# Side-chain changes in a minibinder designed against SarZ

The target was the HTH-type transcriptional regulator SarZ from Clostridiales bacterium.

Target sequence: MKTSEIVKEIMEIFVKPKRQKQHIQEIIGDLSKGEVGILAYLLNEKNNISSNELESHLQVSSARIASTLNSLEKKGLIKRSKSEEDKRKIVISITTNGITKIEEHQEKVKRYVERLVETLGEKDSLEFIRIVKRIKEITRESIIEDQKEEKC

Starting binder sequence: SRMERRLSIRRPLWSSIMTELALAIVAVAVAKARDSGGDGDEVEKEEKEAEYAAALLAKRGMMAFEREEREEVEELEEEERQ

Modelled complex:
């Protein structure tokens, strides 16, 4: 198969607009801006951070962050406390209840991924993993090259 | 900054990959619900649950990718300062 034919197939799979893609992308966007997105960030990326740091990392407006954090605190899923390193600084952390809440969602995700793997089969699942890892390597090489160009 | 712009270009690639994965997860969940004899309301409920789970996976994957990118840039910048 020629490179041009492969490119055409890639474009048809990934670029061709579909209502299902738009719908999923909308749900992903809503998660990024809401309570689950903040809990997932605190659990998986960085705990014990200020609201300004969280706002910057999630790229969400100050008003939306304040509202969502107040709701989470009222539900007992996060807490505000003094930093251990600088007791003048207020940090946001996930609580045990918040961890439990996000872990329940992650268990559902795991079950749906298991169904996908069972349907794909071992061979195709391992090939997907190999390809994803290869793309990560290409991306990392691109970052290194960009750093070299900035030094010139 | 220039680095921020370059990082933002790579994010659409991962968004596309995670979106296709999410679609596949939903398609399998709907097929299994129909194969189990679910009616239209039951299948629609399963579809919505699968969509939420798949979107959560996609978001988590994109966040992990962005973190790994930032860590790589920070490591390279730190090495250059030495």

All structures and outcomes were predicted computationally, with nothing measured in a laboratory.

## Round 1

Changing Lys32 to Arg in the binder's first helix put the design far behind the start in the prediction. Arginine kept the contact with target Arg115 and added a salt bridge to target Glu118, but brought its positive charge close to that of Arg115. Elsewhere, binder Lys59 lost its hydrogen bond and packing with target Ser32, which may have mattered more.

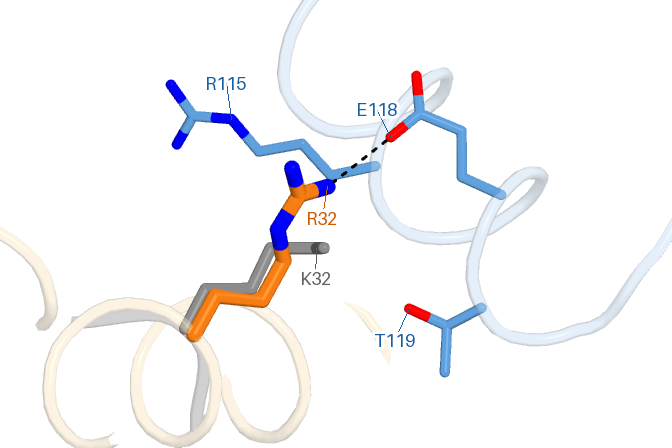
Binder Lys32 (gray) to Arg (orange), with target Arg115, Glu118 and Thr119 in blue. Each close-up shows one of several predicted models, with close polar atoms joined by dashes; a bond that most other predictions lack is treated as absent in the text.

## Round 2

Lys59 to Met, in the binder's second helix, came out far behind the start. Lysine had hydrogen-bonded to target Ser32, and methionine lacks an equivalent donor. Losing that bond was a plausible cause, although the variant could not be placed reliably on the target.

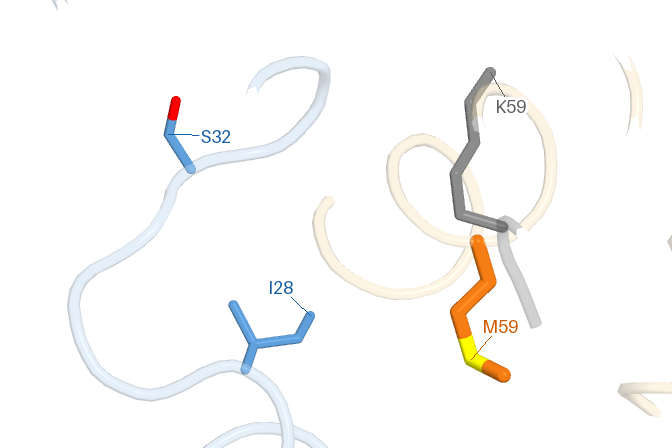
Binder Lys59 to Met, with target Ile28 and Ser32.

## Round 3

Together, Glu46 to Trp, Ala53 to Trp and Glu80 to Tyr left the binder far behind the start, with no dependable predicted complex. Glu46 had formed a hydrogen bond to target Tyr112 and a salt bridge to target Arg115. Ala53 had rested against target Val109 and Tyr112, and Glu80 had paired with target Lys151. Either lost charge pairing or added bulk could have been responsible.

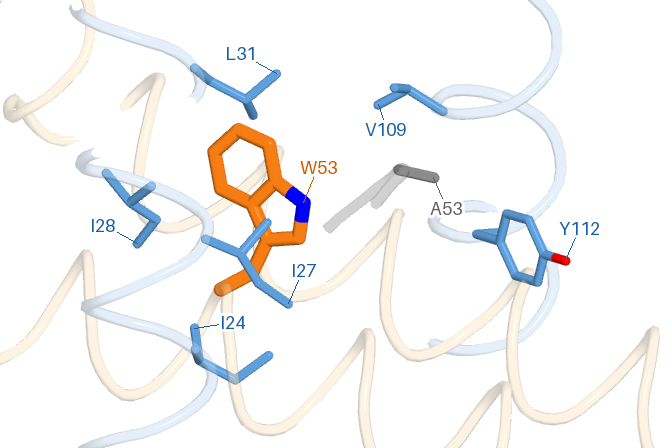
Binder Ala53 to Trp, overlaid on the earlier pose, with target residues including Leu31, Val109 and Tyr112.

## Round 4

A binder carrying Glu51 to Met, Met63 to Arg and Val73 to Met fell far behind the start, and its placement was uncertain. Glu51 had hydrogen-bonded to target His23, Met63 had lain against target Tyr41 and Glu45, and Val73 had only grazed target Ile143 and Gln147. Methionine could not readily replace the glutamate's hydrogen bond, but no change was isolated.

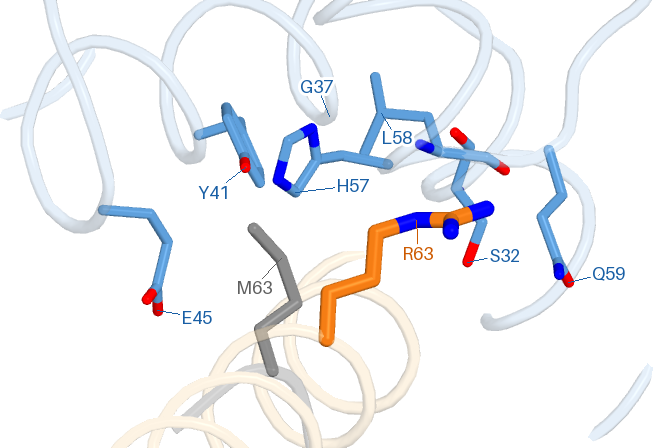
Binder Met63 to Arg, overlaid on the earlier pose, with target residues including Gly37, Tyr41 and Glu45.

## Round 5

On its own, binder Ala53 to Leu came out far behind the start. Alanine's methyl group had fitted against target Val109 and Tyr112, whereas the variant gave no trustworthy arrangement. The larger side chain may have been hard to accommodate in this particular sequence background.

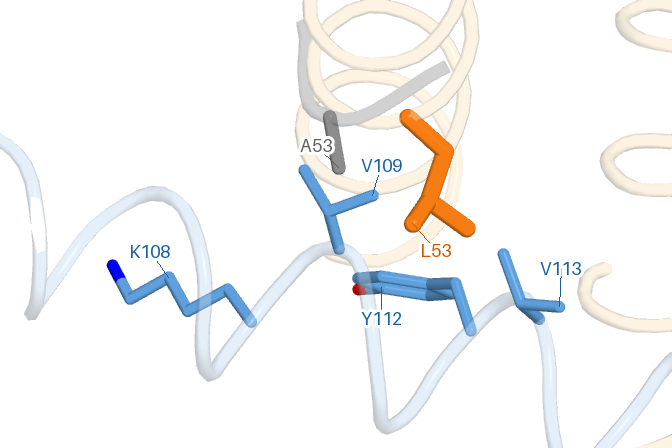
Binder Ala53 to Leu, overlaid on the earlier pose, with target Lys108, Val109, Tyr112 and Val113.

## Round 6

Arg60 to Leu, in the binder's second helix, came out ahead of the start in the prediction. Arginine had only brushed target Asn44 and Gln106, whereas leucine settled against Gln106. Binder Met63 also gained contact with target Ala40, and binder Arg70 formed a salt bridge to target Glu45. A shorter, uncharged side chain may have let this stretch of helix sit more snugly. The change was carried forward.

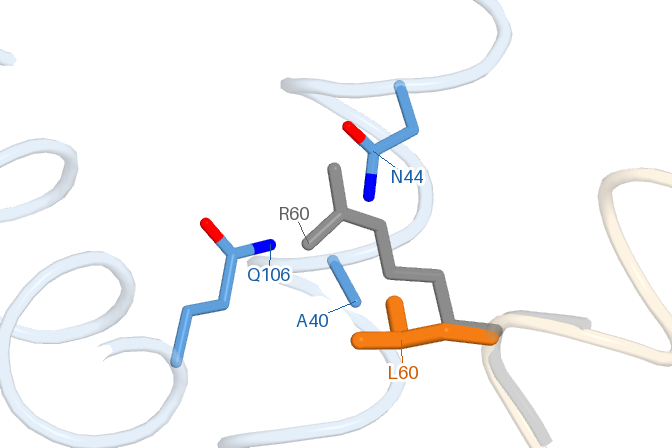
Binder Arg60 to Leu, with target Ala40, Asn44 and Gln106.

## Round 7

With Leu60 in place, binder Lys32 to Arg came out about level with the best design so far. Lysine already formed a salt bridge to target Glu118 in this background. Arginine kept it and added a hydrogen bond to the backbone of target Arg115, perhaps offset by the nearby like charge. The change was not kept, but the contrast with round 1 showed that its effect depended on context.

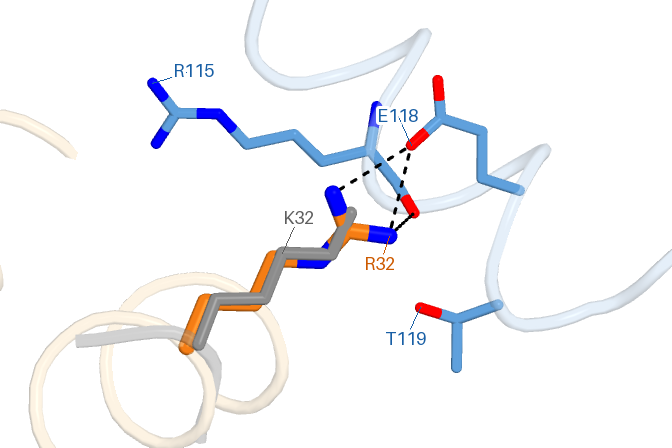
Binder Lys32 to Arg, with target Arg115, Glu118 and Thr119.

## Round 8

The prediction put binder Arg67 to Lys roughly even with the best design so far. This second-helix residue still touched target Glu45, but traded its salt bridge there for a hydrogen bond to the backbone of target Asn44. One polar interaction apparently compensated for the other, and arginine was retained.

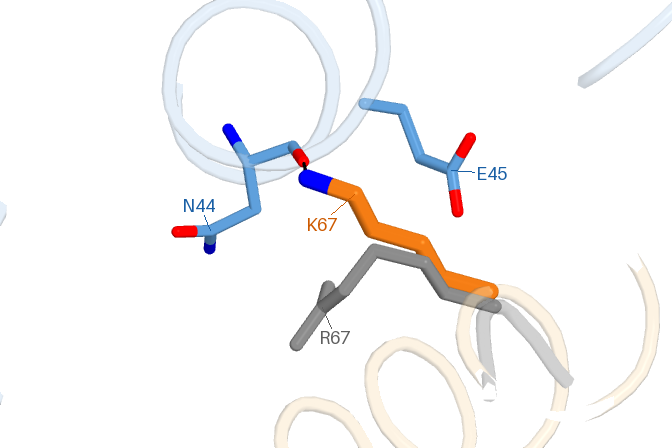
Binder Arg67 to Lys, with target Asn44 and Glu45.

## Round 9

Combining Val28 to Ala, Lys32 to Arg and Ala53 to Trp left the binder about level with the best design so far. Ala28 no longer reached target Arg115, and Arg32 lacked the salt bridge to target Glu118. Trp53 stayed against target Tyr112 but exchanged target Val109 for His105 and Lys108. A large ring could therefore fit at this position, with its new contacts possibly balancing the losses. None of the changes was kept.

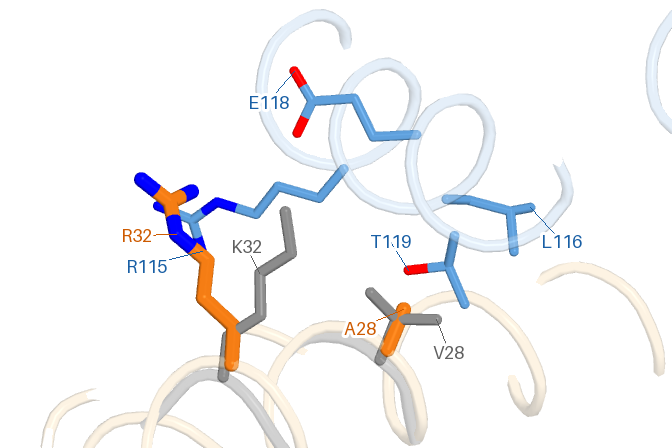
Binder Val28 to Ala and Lys32 to Arg, with target Arg115, Leu116, Glu118 and Thr119.

## Round 10

Changing binder Ala50 to Glu sent the variant far behind the best design so far. Alanine had sat against target Tyr112, and no reliable complex emerged with glutamate. A longer, charged side chain probably suited this close approach to an aromatic ring poorly.

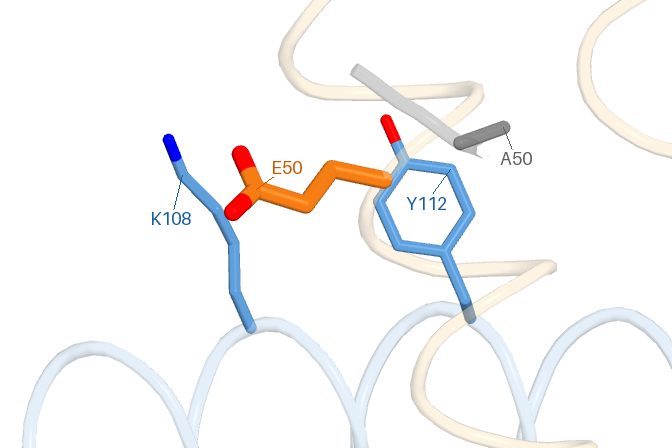
Binder Ala50 to Glu, overlaid on the earlier pose, with target Lys108 and Tyr112.

## Round 11

Glu80 to Asp, near the binder's C-terminus, roughly tied with the best design so far and was not adopted. The shorter acid preserved both the packing and the salt bridge with target Lys151, suggesting that exact length mattered little here.

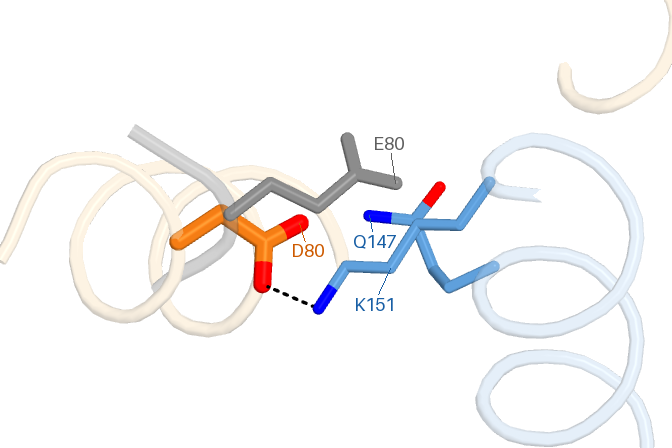
Binder Glu80 to Asp, with target Gln147 and Lys151.

## Round 12

With Lys32 to Arg, Ala53 to Leu and Glu72 to Leu, the binder came out ahead of the best design so far. Arg32 added a hydrogen bond to the backbone of target Arg115. Leu53 reached target Lys108 while still touching Val109 and Tyr112. Leu72 gave up the salt bridge to target Arg140 but lay against both that residue and target Ile143. Elsewhere, binder Tyr52 gained a hydrogen bond to target His105, while binder Glu80 lost its salt bridge to target Lys151.

Broader nonpolar packing may have outweighed the lost charge pairs, although no single change could be credited. All three were carried forward, including the leucine that had fared so poorly in round 5.

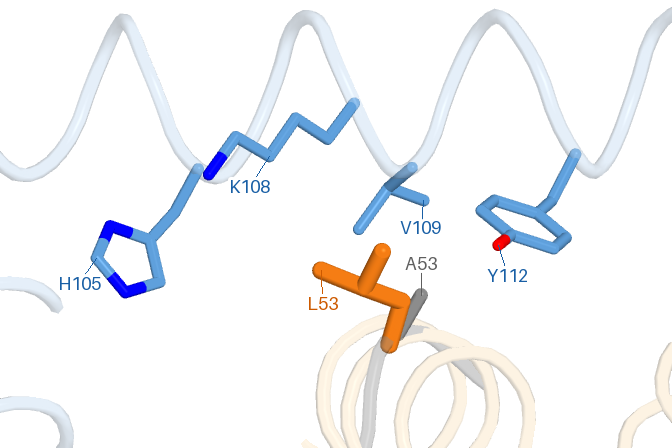
Binder Ala53 to Leu, with target His105, Lys108, Val109 and Tyr112.

## Round 13

Glu49 to Pro, Met63 to His and Leu76 to Trp dropped the binder far behind the best design so far and left its position unresolved. Glu49 had scarcely contacted target Tyr112, while Met63 had met target Tyr41 and Glu45, and Leu76 had met target Ile144 and Gln147. Proline may have disrupted the second helix, though either new ring could also have interfered.

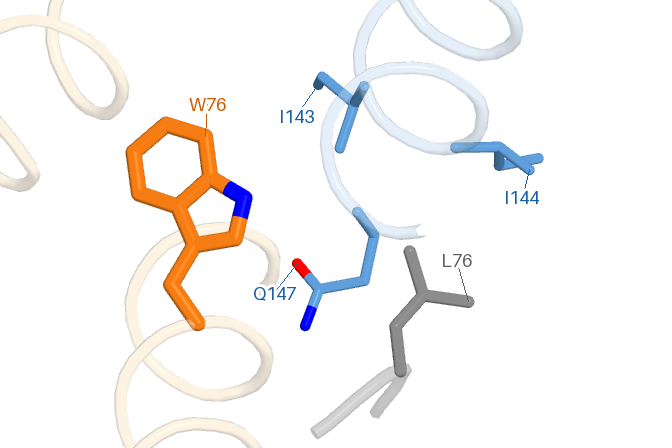
Binder Leu76 to Trp, overlaid on the earlier pose, with target Ile143, Ile144 and Gln147.

## Round 14

The binder changes Leu21 to Ile, Tyr52 to Phe and Leu76 to Ile finished about even with the best design so far. Residue 21 switched from target Leu116 to Phe128, and residue 76 kept its partners. Phe52 lost the hydrogen bond to target His105 but still lay against it and target Leu31, and also reached target Val36. Preserving size and nonpolar surface seemed sufficient. The set was not kept.

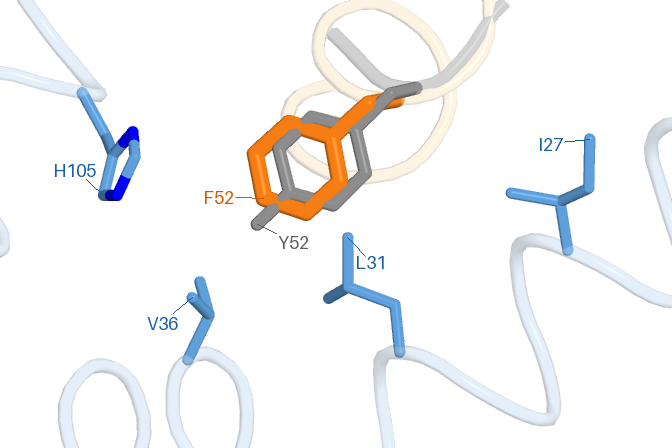
Binder Tyr52 to Phe, with target Ile27, Leu31, Val36 and His105.

## Round 15

Arg6 to Lys, Leu23 to Met and Ala50 to Asp placed the binder far behind the best design so far, without a credible docking arrangement. Arg6 had touched target Asp146, and Leu23 had nestled among target Gln20, Lys21 and Ile24. Putting an acid at binder position 50, beside target Tyr112, echoed round 10, but the other changes could have contributed.

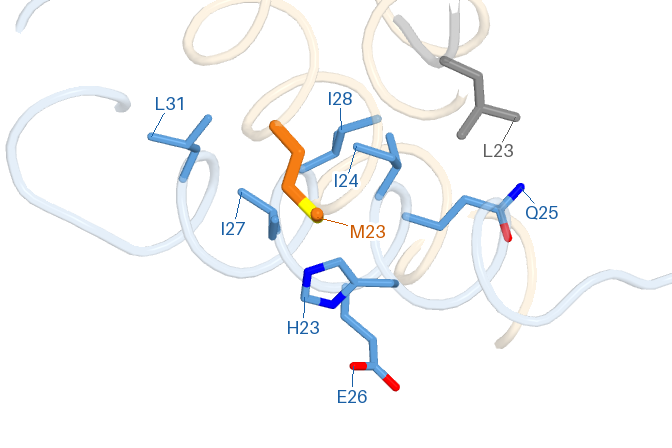
Binder Leu23 to Met, overlaid on the earlier pose, with target residues including His23, Ile24 and Gln25.

## Round 16

The prediction ranked a binder with Ala50 to Ser, Glu51 to Asp and Tyr52 to Val far behind the best design so far. No reliable structure was available to explain this. Serine added polarity where alanine had faced target Tyr112, aspartate may have been too short to reach target His23, and valine removed the ring that had contacted target Leu31 and His105.

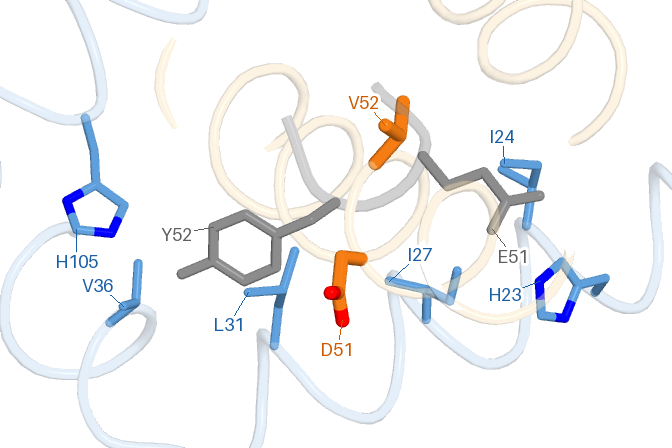
Binder Tyr52 to Val and Glu51 to Asp, overlaid on the earlier pose, with target residues including His23, Leu31 and His105.

## Round 17

Binder Met63 to Gln came out about level with the best design so far and was not kept. Methionine had rested on target Tyr41 and Glu45, whereas glutamine only skimmed Glu45. That packing therefore appeared dispensable in this background.

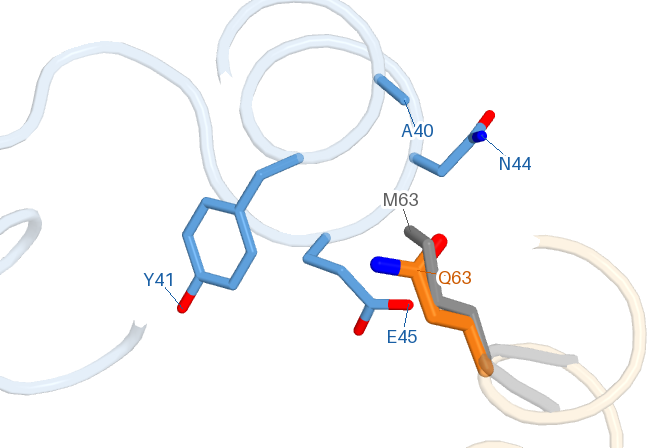
Binder Met63 to Gln, with target Ala40, Tyr41, Asn44 and Glu45.

## The final design and what the predictions favored

The best design overall came from round 12 and ranked ahead of the start, with a confidently predicted interface. It carried Lys32 to Arg, Ala53 to Leu, Arg60 to Leu and Glu72 to Leu.

Final binder sequence: SRMERRLSIRRPLWSSIMTELALAIVAVAVARARDSGGDGDEVEKEEKEAEYLAALLAKLGMMAFEREERELVEELEEEERQ

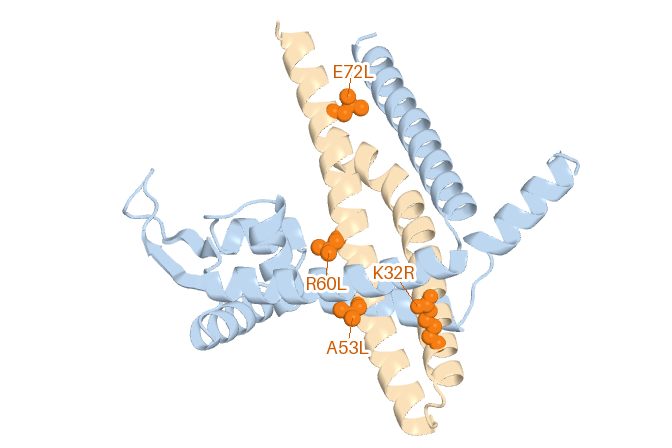
The final complex, with the target pale blue, the binder pale orange and side chains differing from the start as orange spheres.

The predictions favored a largely nonpolar face against target Val109, Tyr112 and Leu116, supplied by binder residues including Ile25, Val28, Ala29, Ala50, Leu53, Leu56 and Leu57. Single changes most clearly supported a small, nonpolar alanine at binder position 50, a lysine at 59 to hydrogen-bond with target Ser32, and leucine over arginine at 60. Leucines at 53 and 72 and arginine at 32 came out ahead only as a group, with Leu60 present.

Combined changes gave weaker support for an aromatic ring at binder position 52 and for glutamates at 46 and 51, which hydrogen-bonded to target Tyr112 and His23, respectively. Binder Arg10, Trp14 and Glu20 also contributed to the modelled interface but were never varied. Positions 63, 67 and 80 tolerated glutamine, lysine and aspartate, respectively.

The predictions argued against an acid at binder position 50, methionine at 59 and, less certainly, proline within the second helix. They also disfavored enlarging residue 32 or 53 in the starting sequence, although the same substitutions were accommodated in designs carrying Leu60.